Mutations in a minibinder against PTS glucose/sucrose transporter subunit IIB from Proteus mirabilis

The binder covers a surface of this transporter subunit where exposed β-strands meet two methionine-bearing loops. The surface combines nonpolar side chains and glycines with a threonine and several basic residues. All structures and binding effects described here are computed, and none has been measured.

Target sequence: MANKIEHLDTLASEIEKQAGGFSNIATLTHCMTRIRLILKDSSLFNTEALKQVDGVKGVVFNGEQHQVIVGMGTAAKVYSIMNKRMQKHR

Starting binder, 93 residues: SELMEEKILIGKAILAILKKRFPDYDIEINLVVDDVFEGYDFKKDDDEDVEEIDEEAEATAAEFGLSPKQKKKFIKLYNKAKKKIEAKKAAAS

Modelled complex:
């Protein structure tokens, strides 16, 4: 239980960092298995760094949206952590 | 929420059987499952008959403790996802 929560916090922090920080995130959403991000500056997104993070199953970009595959159940939890952190900086 | 927990339970069951059927397609499995979940109305009460599934998929649904209504959703979503992955695999070969 505790190890899983720390892993989710680490995963949330890595996605934020490699997306260029919360100030660079224009839209944060999620699917059942993915965190989805539209960034103000997409060039700040570090795909290769995220591919190396434990718990990241893949990284996809469709020309507008960056998608980080973290798995079923994990995506909603990671999103909740990231969204709460973003709300605190309002 | 109870709806999100239902989606996660059904989704985990689908991922489990898809990983057994397509062991080298982890990324595609996740993408396809997301796609079929986005197109499915979990709130709609659909009492249409569902197609039969293989014994391995039946065992997986039972392992995850799906209710009869959840199993109908599982079957519909699993068959859609499986068909998409099979089409992708055929196009790649």
């Amino acid at each position: 239980m505790a190890n899983k929560i720390e892993h989710l916090d680490t995963l949330a922090s890595e996605i934020e960092k490699q997306a260029g920080g919360f100030s660079n995130i224009a839209t944060l959403t999620h699917c059942m298995t993915r965190i989805r991000l539209i960034l103000k500056d997409s060039s700040l997104f570090n795909t290769e760094a995220l591919k190396q993070v434990d718990g990241v199953k893949g990284v996809v970009f469709n020309g507008e949206q960056h998608q980080v595959i973290v798995g079923m159940g994990t995506a909603a939890k990671v999103y909740s952590i990231m969204n709460k952190r973003m709300q605190k900086h309002r | 929420s109870e709806l999100m927990e239902e989606k996660i339970l059904i989704g985990k069951a689908i991922l489990a059987i898809l990983k057994k059927r397509f062991p080298d397609y982890d990324i595609e499995i996740n993408l396809v499952v997301d796609d079929v979940f986005e197109g499915y109305d979990f709130k709609k009460d659909d009492d249409e008959d569902v197609e039969e599934i293989d014994e391995e998929a039946e065992a997986t649904a039972a392992e995850f403790g799906l209710s009869p209504k959840q199993k109908k959703k599982f079957i519909k979503l699993y068959n859609k996802a499986k068909k998409k992955i099979e089409a992708k695999k055929a196009a790649a070969s």

In the starting model, the binder's first helix lies against the target's loops, with M4 and K7 on target M32, I8 on target G73, and K12 and L15 on target M72. The second helix extends across the strands and the M32 loop, making contact through binder residues I27, N30, L31, D34, F37 and E38. Mutated positions always belong to the binder. Each variant is built from and compared with the reference, the best design up to that point.

Variant 1. L to F at position 15 and E to F at position 38 together put the design far behind in the prediction. In the first helix, L15 rests on target M72; in the second, E38 forms a salt bridge with target R36. Neither phenylalanine keeps a stable contact. Poorer packing, the lost charge pair or both could be responsible.

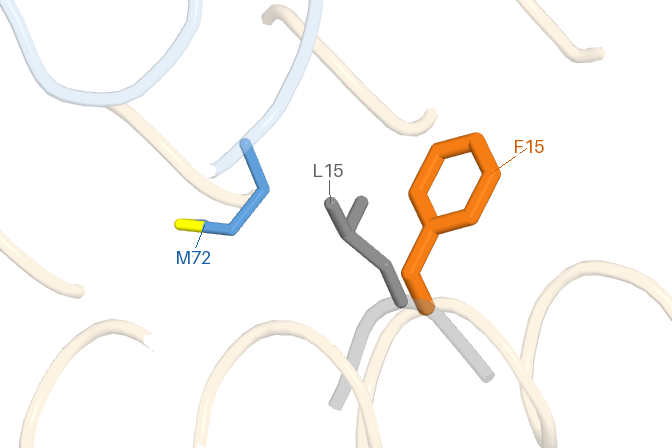
L to F at position 15 beside target M72, with the old side chain gray, the new one orange and target residues blue. These views use one predicted model apiece and draw its polar contacts as dashes; the text counts only contacts that most of the models share.

Variant 2. With N to T at position 30 and E to F at position 38, predicted binding is greatly reduced. N30 lies against target T33 and I69 in the reference, but the variant has no reliable placement on the target. Threonine branches close to the backbone and phenylalanine cannot pair with target R36, though neither change can be singled out.

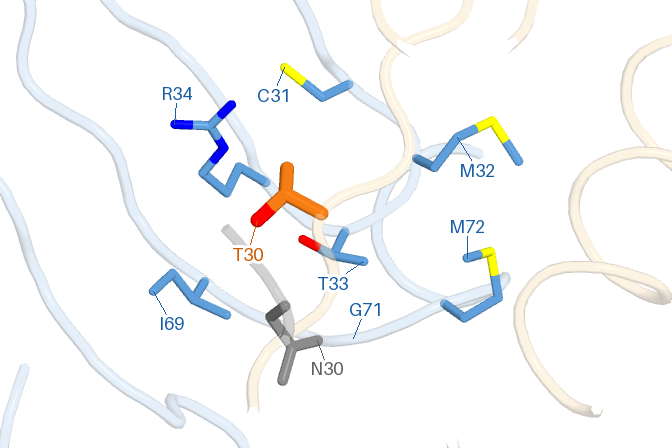
N to T at position 30, superimposed on the reference pose, with target residues including T33, R34 and I69.

Variant 3. Y to F at position 78 leaves predicted binding essentially unchanged. This removes a hydroxyl group in the fourth helix, where neither ring makes lasting contact with the target. The reference stays as it is.

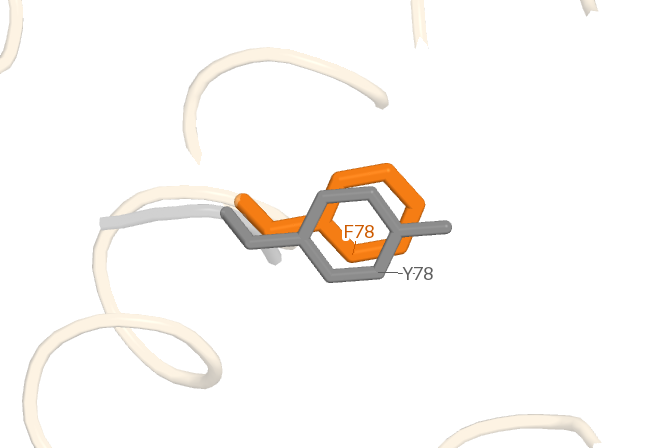
Y to F at position 78, with no target residue near enough to draw.

Variant 4. D to K at position 26, combined with K to R at position 82, comes out ahead in the prediction. These sites, in the second and fourth helices, make no persistent target contact before or after, so the contacts do not explain the gain. An indirect effect of charge or helix stability is possible. Both mutations are carried forward. In this new reference, binder E38 only grazes target R36, and binder L31 packs on target R34 but no longer on I69.

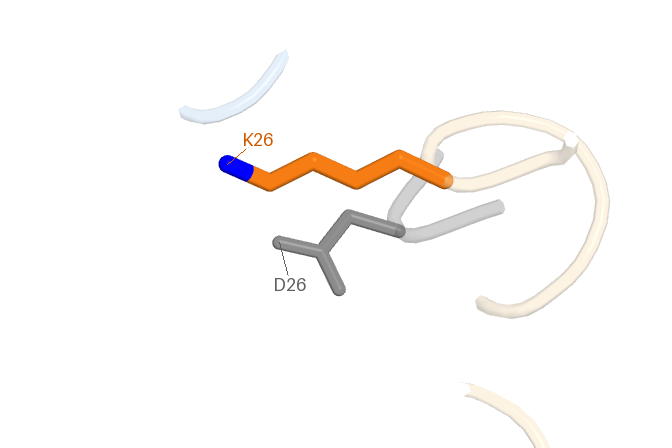
D to K at position 26, with no target residue in range.

Variant 5. For I to V at position 27 with E to N at position 38, the predicted effect is negative. I27 spans G58 and I69 on the target's strands, whereas the shorter valine reaches only I69. N38 gives up the faint contact with target R36, and binder L31 regains target I69. Glycine leaves a flat spot that a longer side chain may cover better, but the loss of charge at 38 could also contribute.

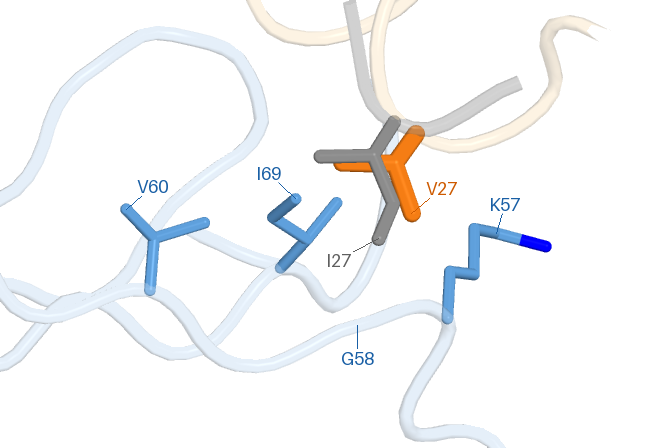
I to V at position 27 among target K57, G58, V60 and I69.

Variant 6. N to M at position 30 and L to E at position 31 reduce predicted binding sharply. M30 keeps target T33 and I69 and extends to target K57. E31, although opposite in charge to target R34, scarcely meets it, whereas leucine packs against it. Binder I27 also loses target G58, and binder D34 loses its packing on R34. The pair appears to loosen the second helix's fit.

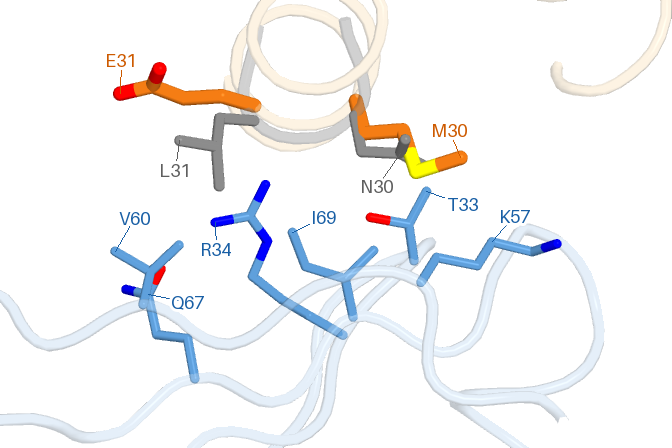
N to M at position 30 and L to E at position 31, with target T33, R34, K57 and I69 among the residues drawn.

Variant 7. N to D at position 30 has a strongly negative predicted effect. Aspartate touches target T33 and I69 just as asparagine does, but places a charge against a nonpolar side chain, where shedding water is probably costly. Binder I27 loses target G58. Binder L31 gains target I69 and binder E38 recovers its salt bridge with target R36, evidently without compensating.

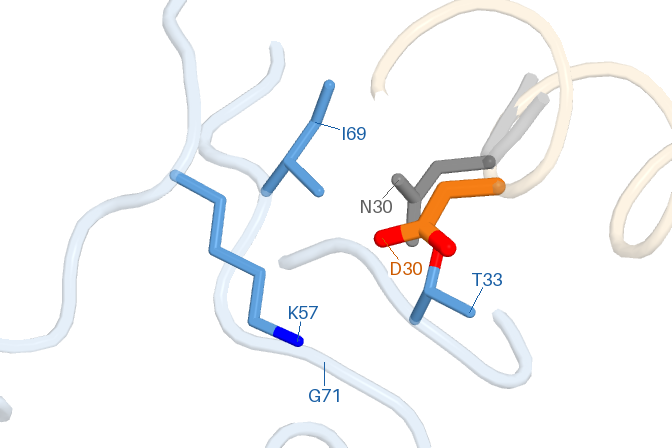
N to D at position 30 near target T33, K57, I69 and G71.

Variant 8. After E to Y at position 38, the design falls far behind in the prediction, and no dependable binding pose emerges. Since the glutamate only brushes target R36, lost contact alone is a weak explanation. Its charge may suit the nearby arginines, or a ring may be hard to accommodate. Either reading is consistent with the earlier phenylalanine and asparagine variants.

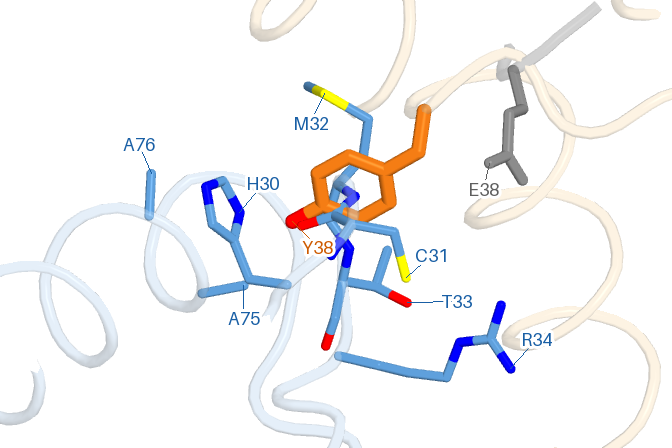
E to Y at position 38, overlaid on the reference pose, with target residues including H30, C31, M32 and R34.

Variant 9. Predicted binding is greatly reduced by D to S at position 34. In the reference, this aspartate nestles against target C31, T33 and R34. It hydrogen-bonds to the backbone of M32 and T33 and to the T33 side chain, and forms a salt bridge with R34. Serine is shorter and uncharged, and the variant cannot be placed with confidence, suggesting that this network anchors the binder.

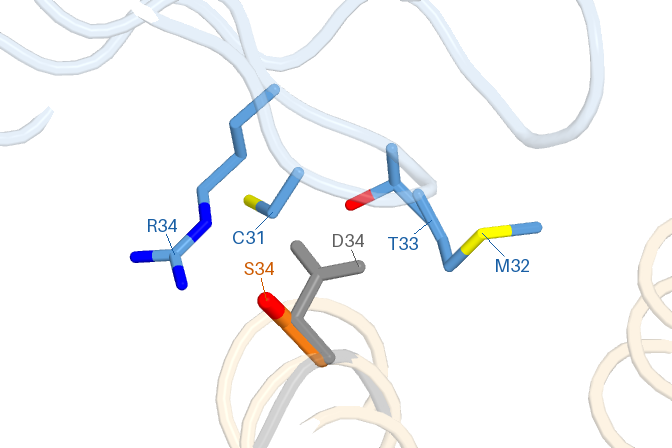
D to S at position 34, set on the reference pose beside target C31, M32, T33 and R34.

Variant 10. I to K at position 8 with L to I at position 15 comes out behind in the prediction. K8 still lies on target G73 and I15 on target M72, and binder N30 gains a backbone hydrogen bond to target T33. However, the new lysine sits close to target K77. Repulsion between these positive charges is a plausible cause, although the altered branching at 15 may also matter.

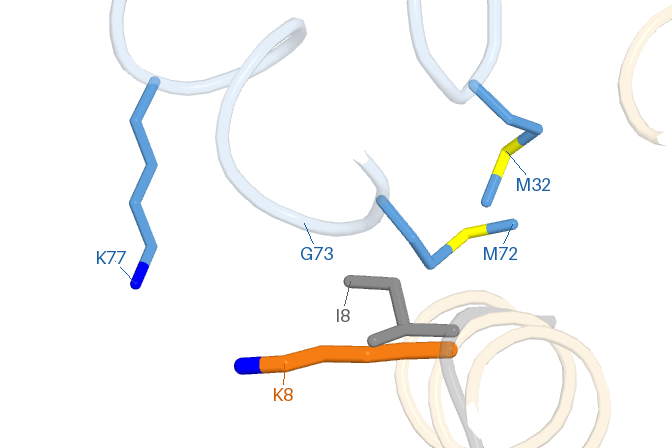
I to K at position 8 with target M32, M72, G73 and K77.

Variant 11. K to R at position 7 and G to A at position 11 give a large negative predicted effect, leaving the pose uncertain. In the reference, K7 lies along target M32 and G11 lightly touches target M72. Both replacements add bulk where the first helix meets these methionines, so crowding at either site is possible.

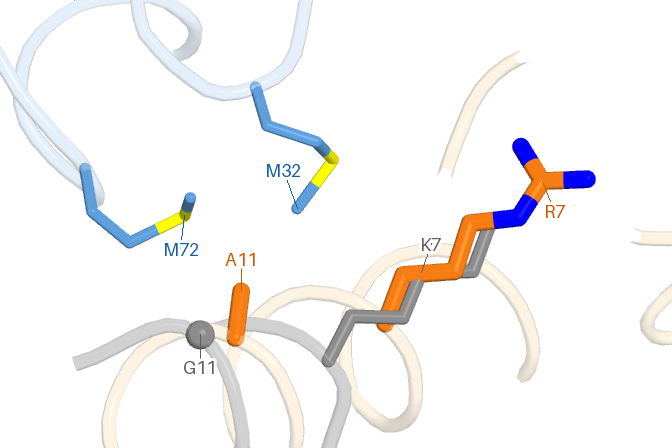
K to R at position 7 and G to A at position 11, with target M32 and M72.

Variant 12. N to L at position 30 ends up far behind in the prediction. Leucine keeps target I69 and reaches target K57, but leaves target T33. Binder I27 again loses target G58, while the salt bridge from binder E38 to target R36 returns. Greasiness alone does not seem to suit this site, and the helix may shift to fit the leucine.

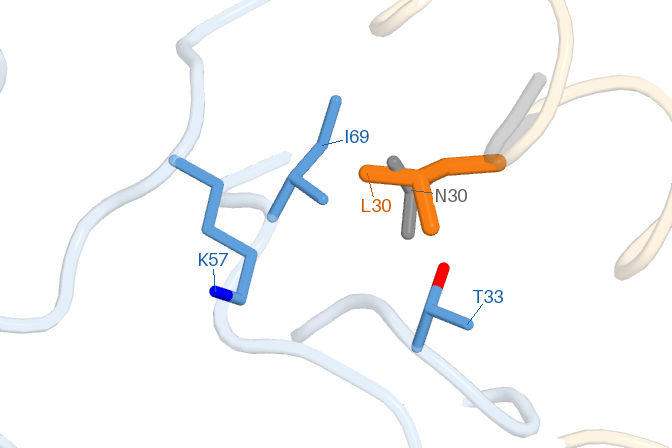
N to L at position 30 near target T33, K57 and I69.

Variant 13. When K to F at position 7 is paired with V to M at position 33, predicted binding is heavily reduced and no convincing pose is found. In the reference, K7 packs against target M32 and V33 just reaches target M72. Nonpolar groups generally suit methionine, but these may be the wrong size or shape. Their separate effects are unknown.

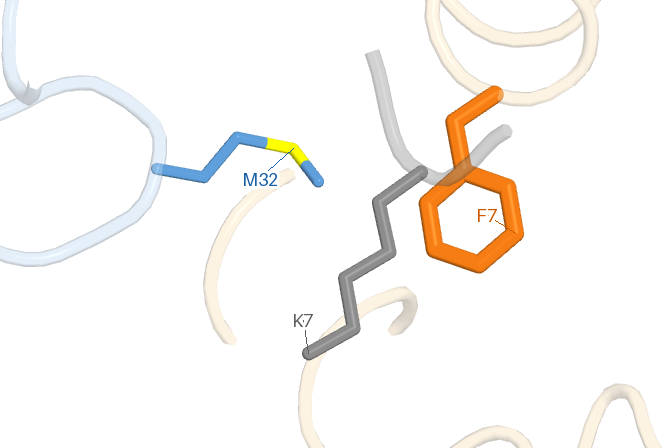
K to F at position 7 beside target M32.

Variant 14. I to V at position 27 together with L to F at position 31 has a markedly negative predicted effect. Valine again keeps target I69 and loses G58. F31 spreads beyond leucine's partner, target R34, to V60, Q67 and I69. This broader contact brings no net benefit, perhaps because the ring sits poorly on the strands or cannot offset the shorter residue at 27.

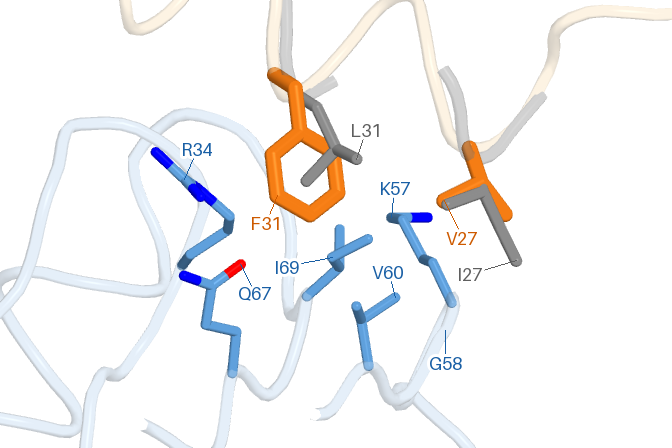
L to F at position 31 and I to V at position 27, with target R34, K57, G58, V60, Q67 and I69.

Variant 15. N to Y at position 30 improves predicted binding. Tyrosine retains target T33 and I69 and adds K57, while binder I27 stays on target G58. Methionine reaches the same residues in variant 6, so reach alone may not be enough. A flat ring with a polar tip plausibly suits this mixed patch without displacing I27, which loses G58 in the methionine, aspartate and leucine variants. Y30 joins K26 and R82 in the reference.

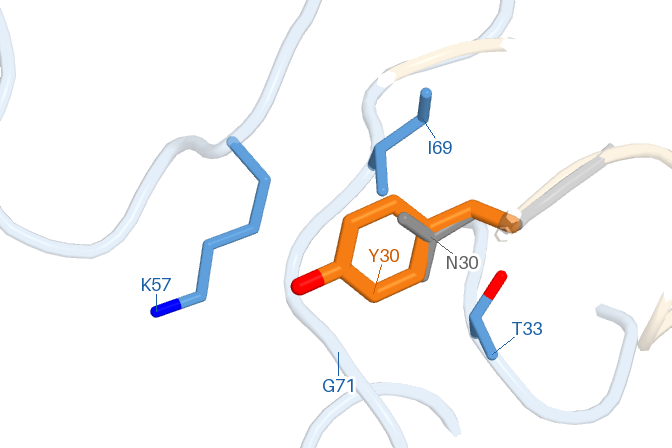
N to Y at position 30 near target T33, K57, I69 and G71.

Variant 16. With E to A at position 2, predicted binding stays about the same. Neither residue, at the start of the first helix, engages the target steadily, which may be why the charge is dispensable. The mutation is not kept.

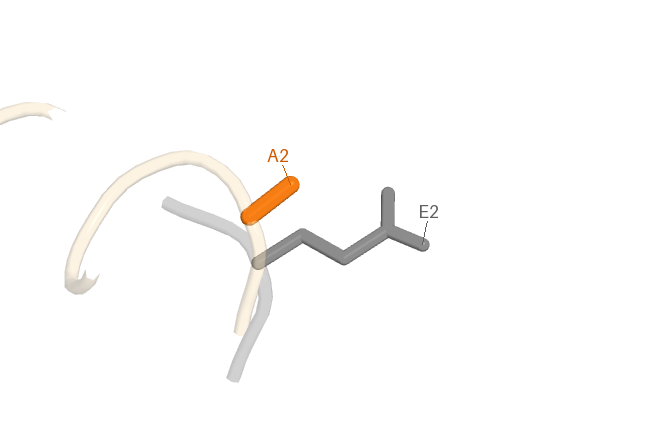
E to A at position 2, with no target residue close enough to show.

Variant 17. A to K at position 62 and F to Y at position 74 come out about level in the prediction. The added charge in the third helix and hydroxyl in the fourth make no sustained target contact, nor do the original residues. The reference is retained.

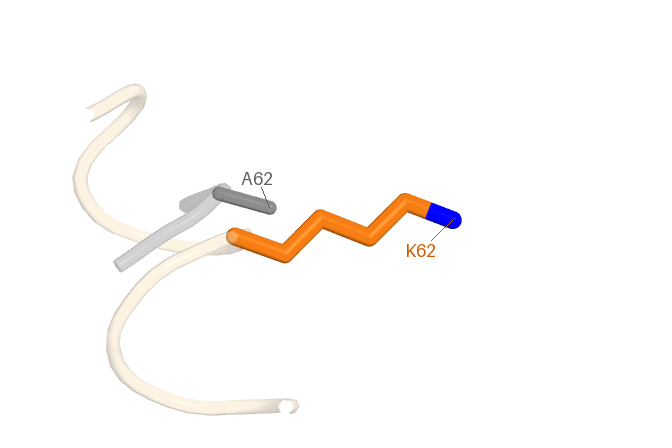
A to K at position 62, with no target residue within drawing distance.

Variant 18. D to L at position 34 leaves the design far behind in the prediction, without a trustworthy pose. Leucine resembles aspartate in shape but can neither hydrogen-bond through its side chain to the target's M32 and T33 nor pair with target R34. Together with the serine result, this suggests that the site needs the carboxylate itself.

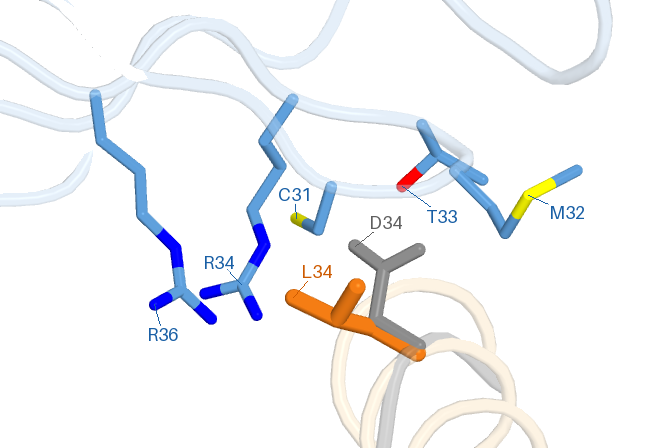
D to L at position 34, placed on the reference pose with target C31, M32, T33, R34 and R36.

The best design overall is variant 15, carrying D to K at position 26, N to Y at position 30 and K to R at position 82. Its predicted binding is greatly improved over the start, and its interface is modelled with confidence.

Final binder: SELMEEKILIGKAILAILKKRFPDYKIEIYLVVDDVFEGYDFKKDDDEDVEEIDEEAEATAAEFGLSPKQKKKFIKLYNKARKKIEAKKAAAS

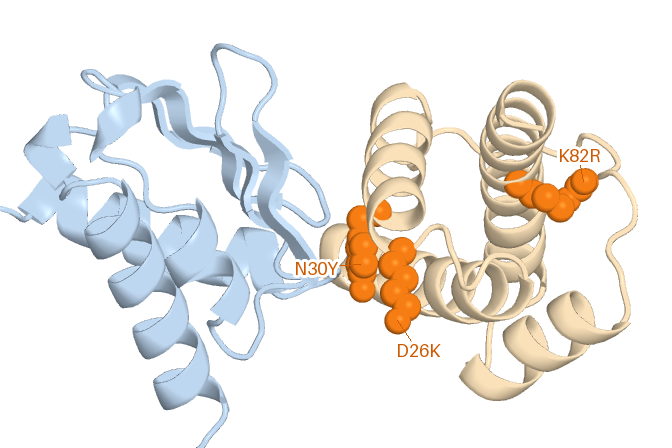
The whole final complex, with the target pale blue, the binder pale orange and side chains that differ from the start as orange spheres.

Against this target, the predictions favor an interface centered on the binder's second helix. Position 34 calls for aspartate, bonding to the target's M32–T33 loop and pairing with R34. Position 30 does best with tyrosine across target T33, K57 and I69, while aspartate and leucine are strongly disfavored. On evidence from paired mutations only, position 27 prefers isoleucine covering target G58 and I69, and position 31 prefers leucine against target R34.

The target's methionines are covered by nonpolar groups and lysine stems: binder M4, K7 and F37 on M32, and binder I8, K12 and L15 on M72. The predictions argue for caution with extra bulk at binder positions 7, 11, 15 and 33, and with positive charge at position 8, near target K77. They also favor keeping binder E38 and avoiding a ring there, although it makes no firm contact in the final model, and retaining the K26 and R82 pair, whose benefit remains unexplained.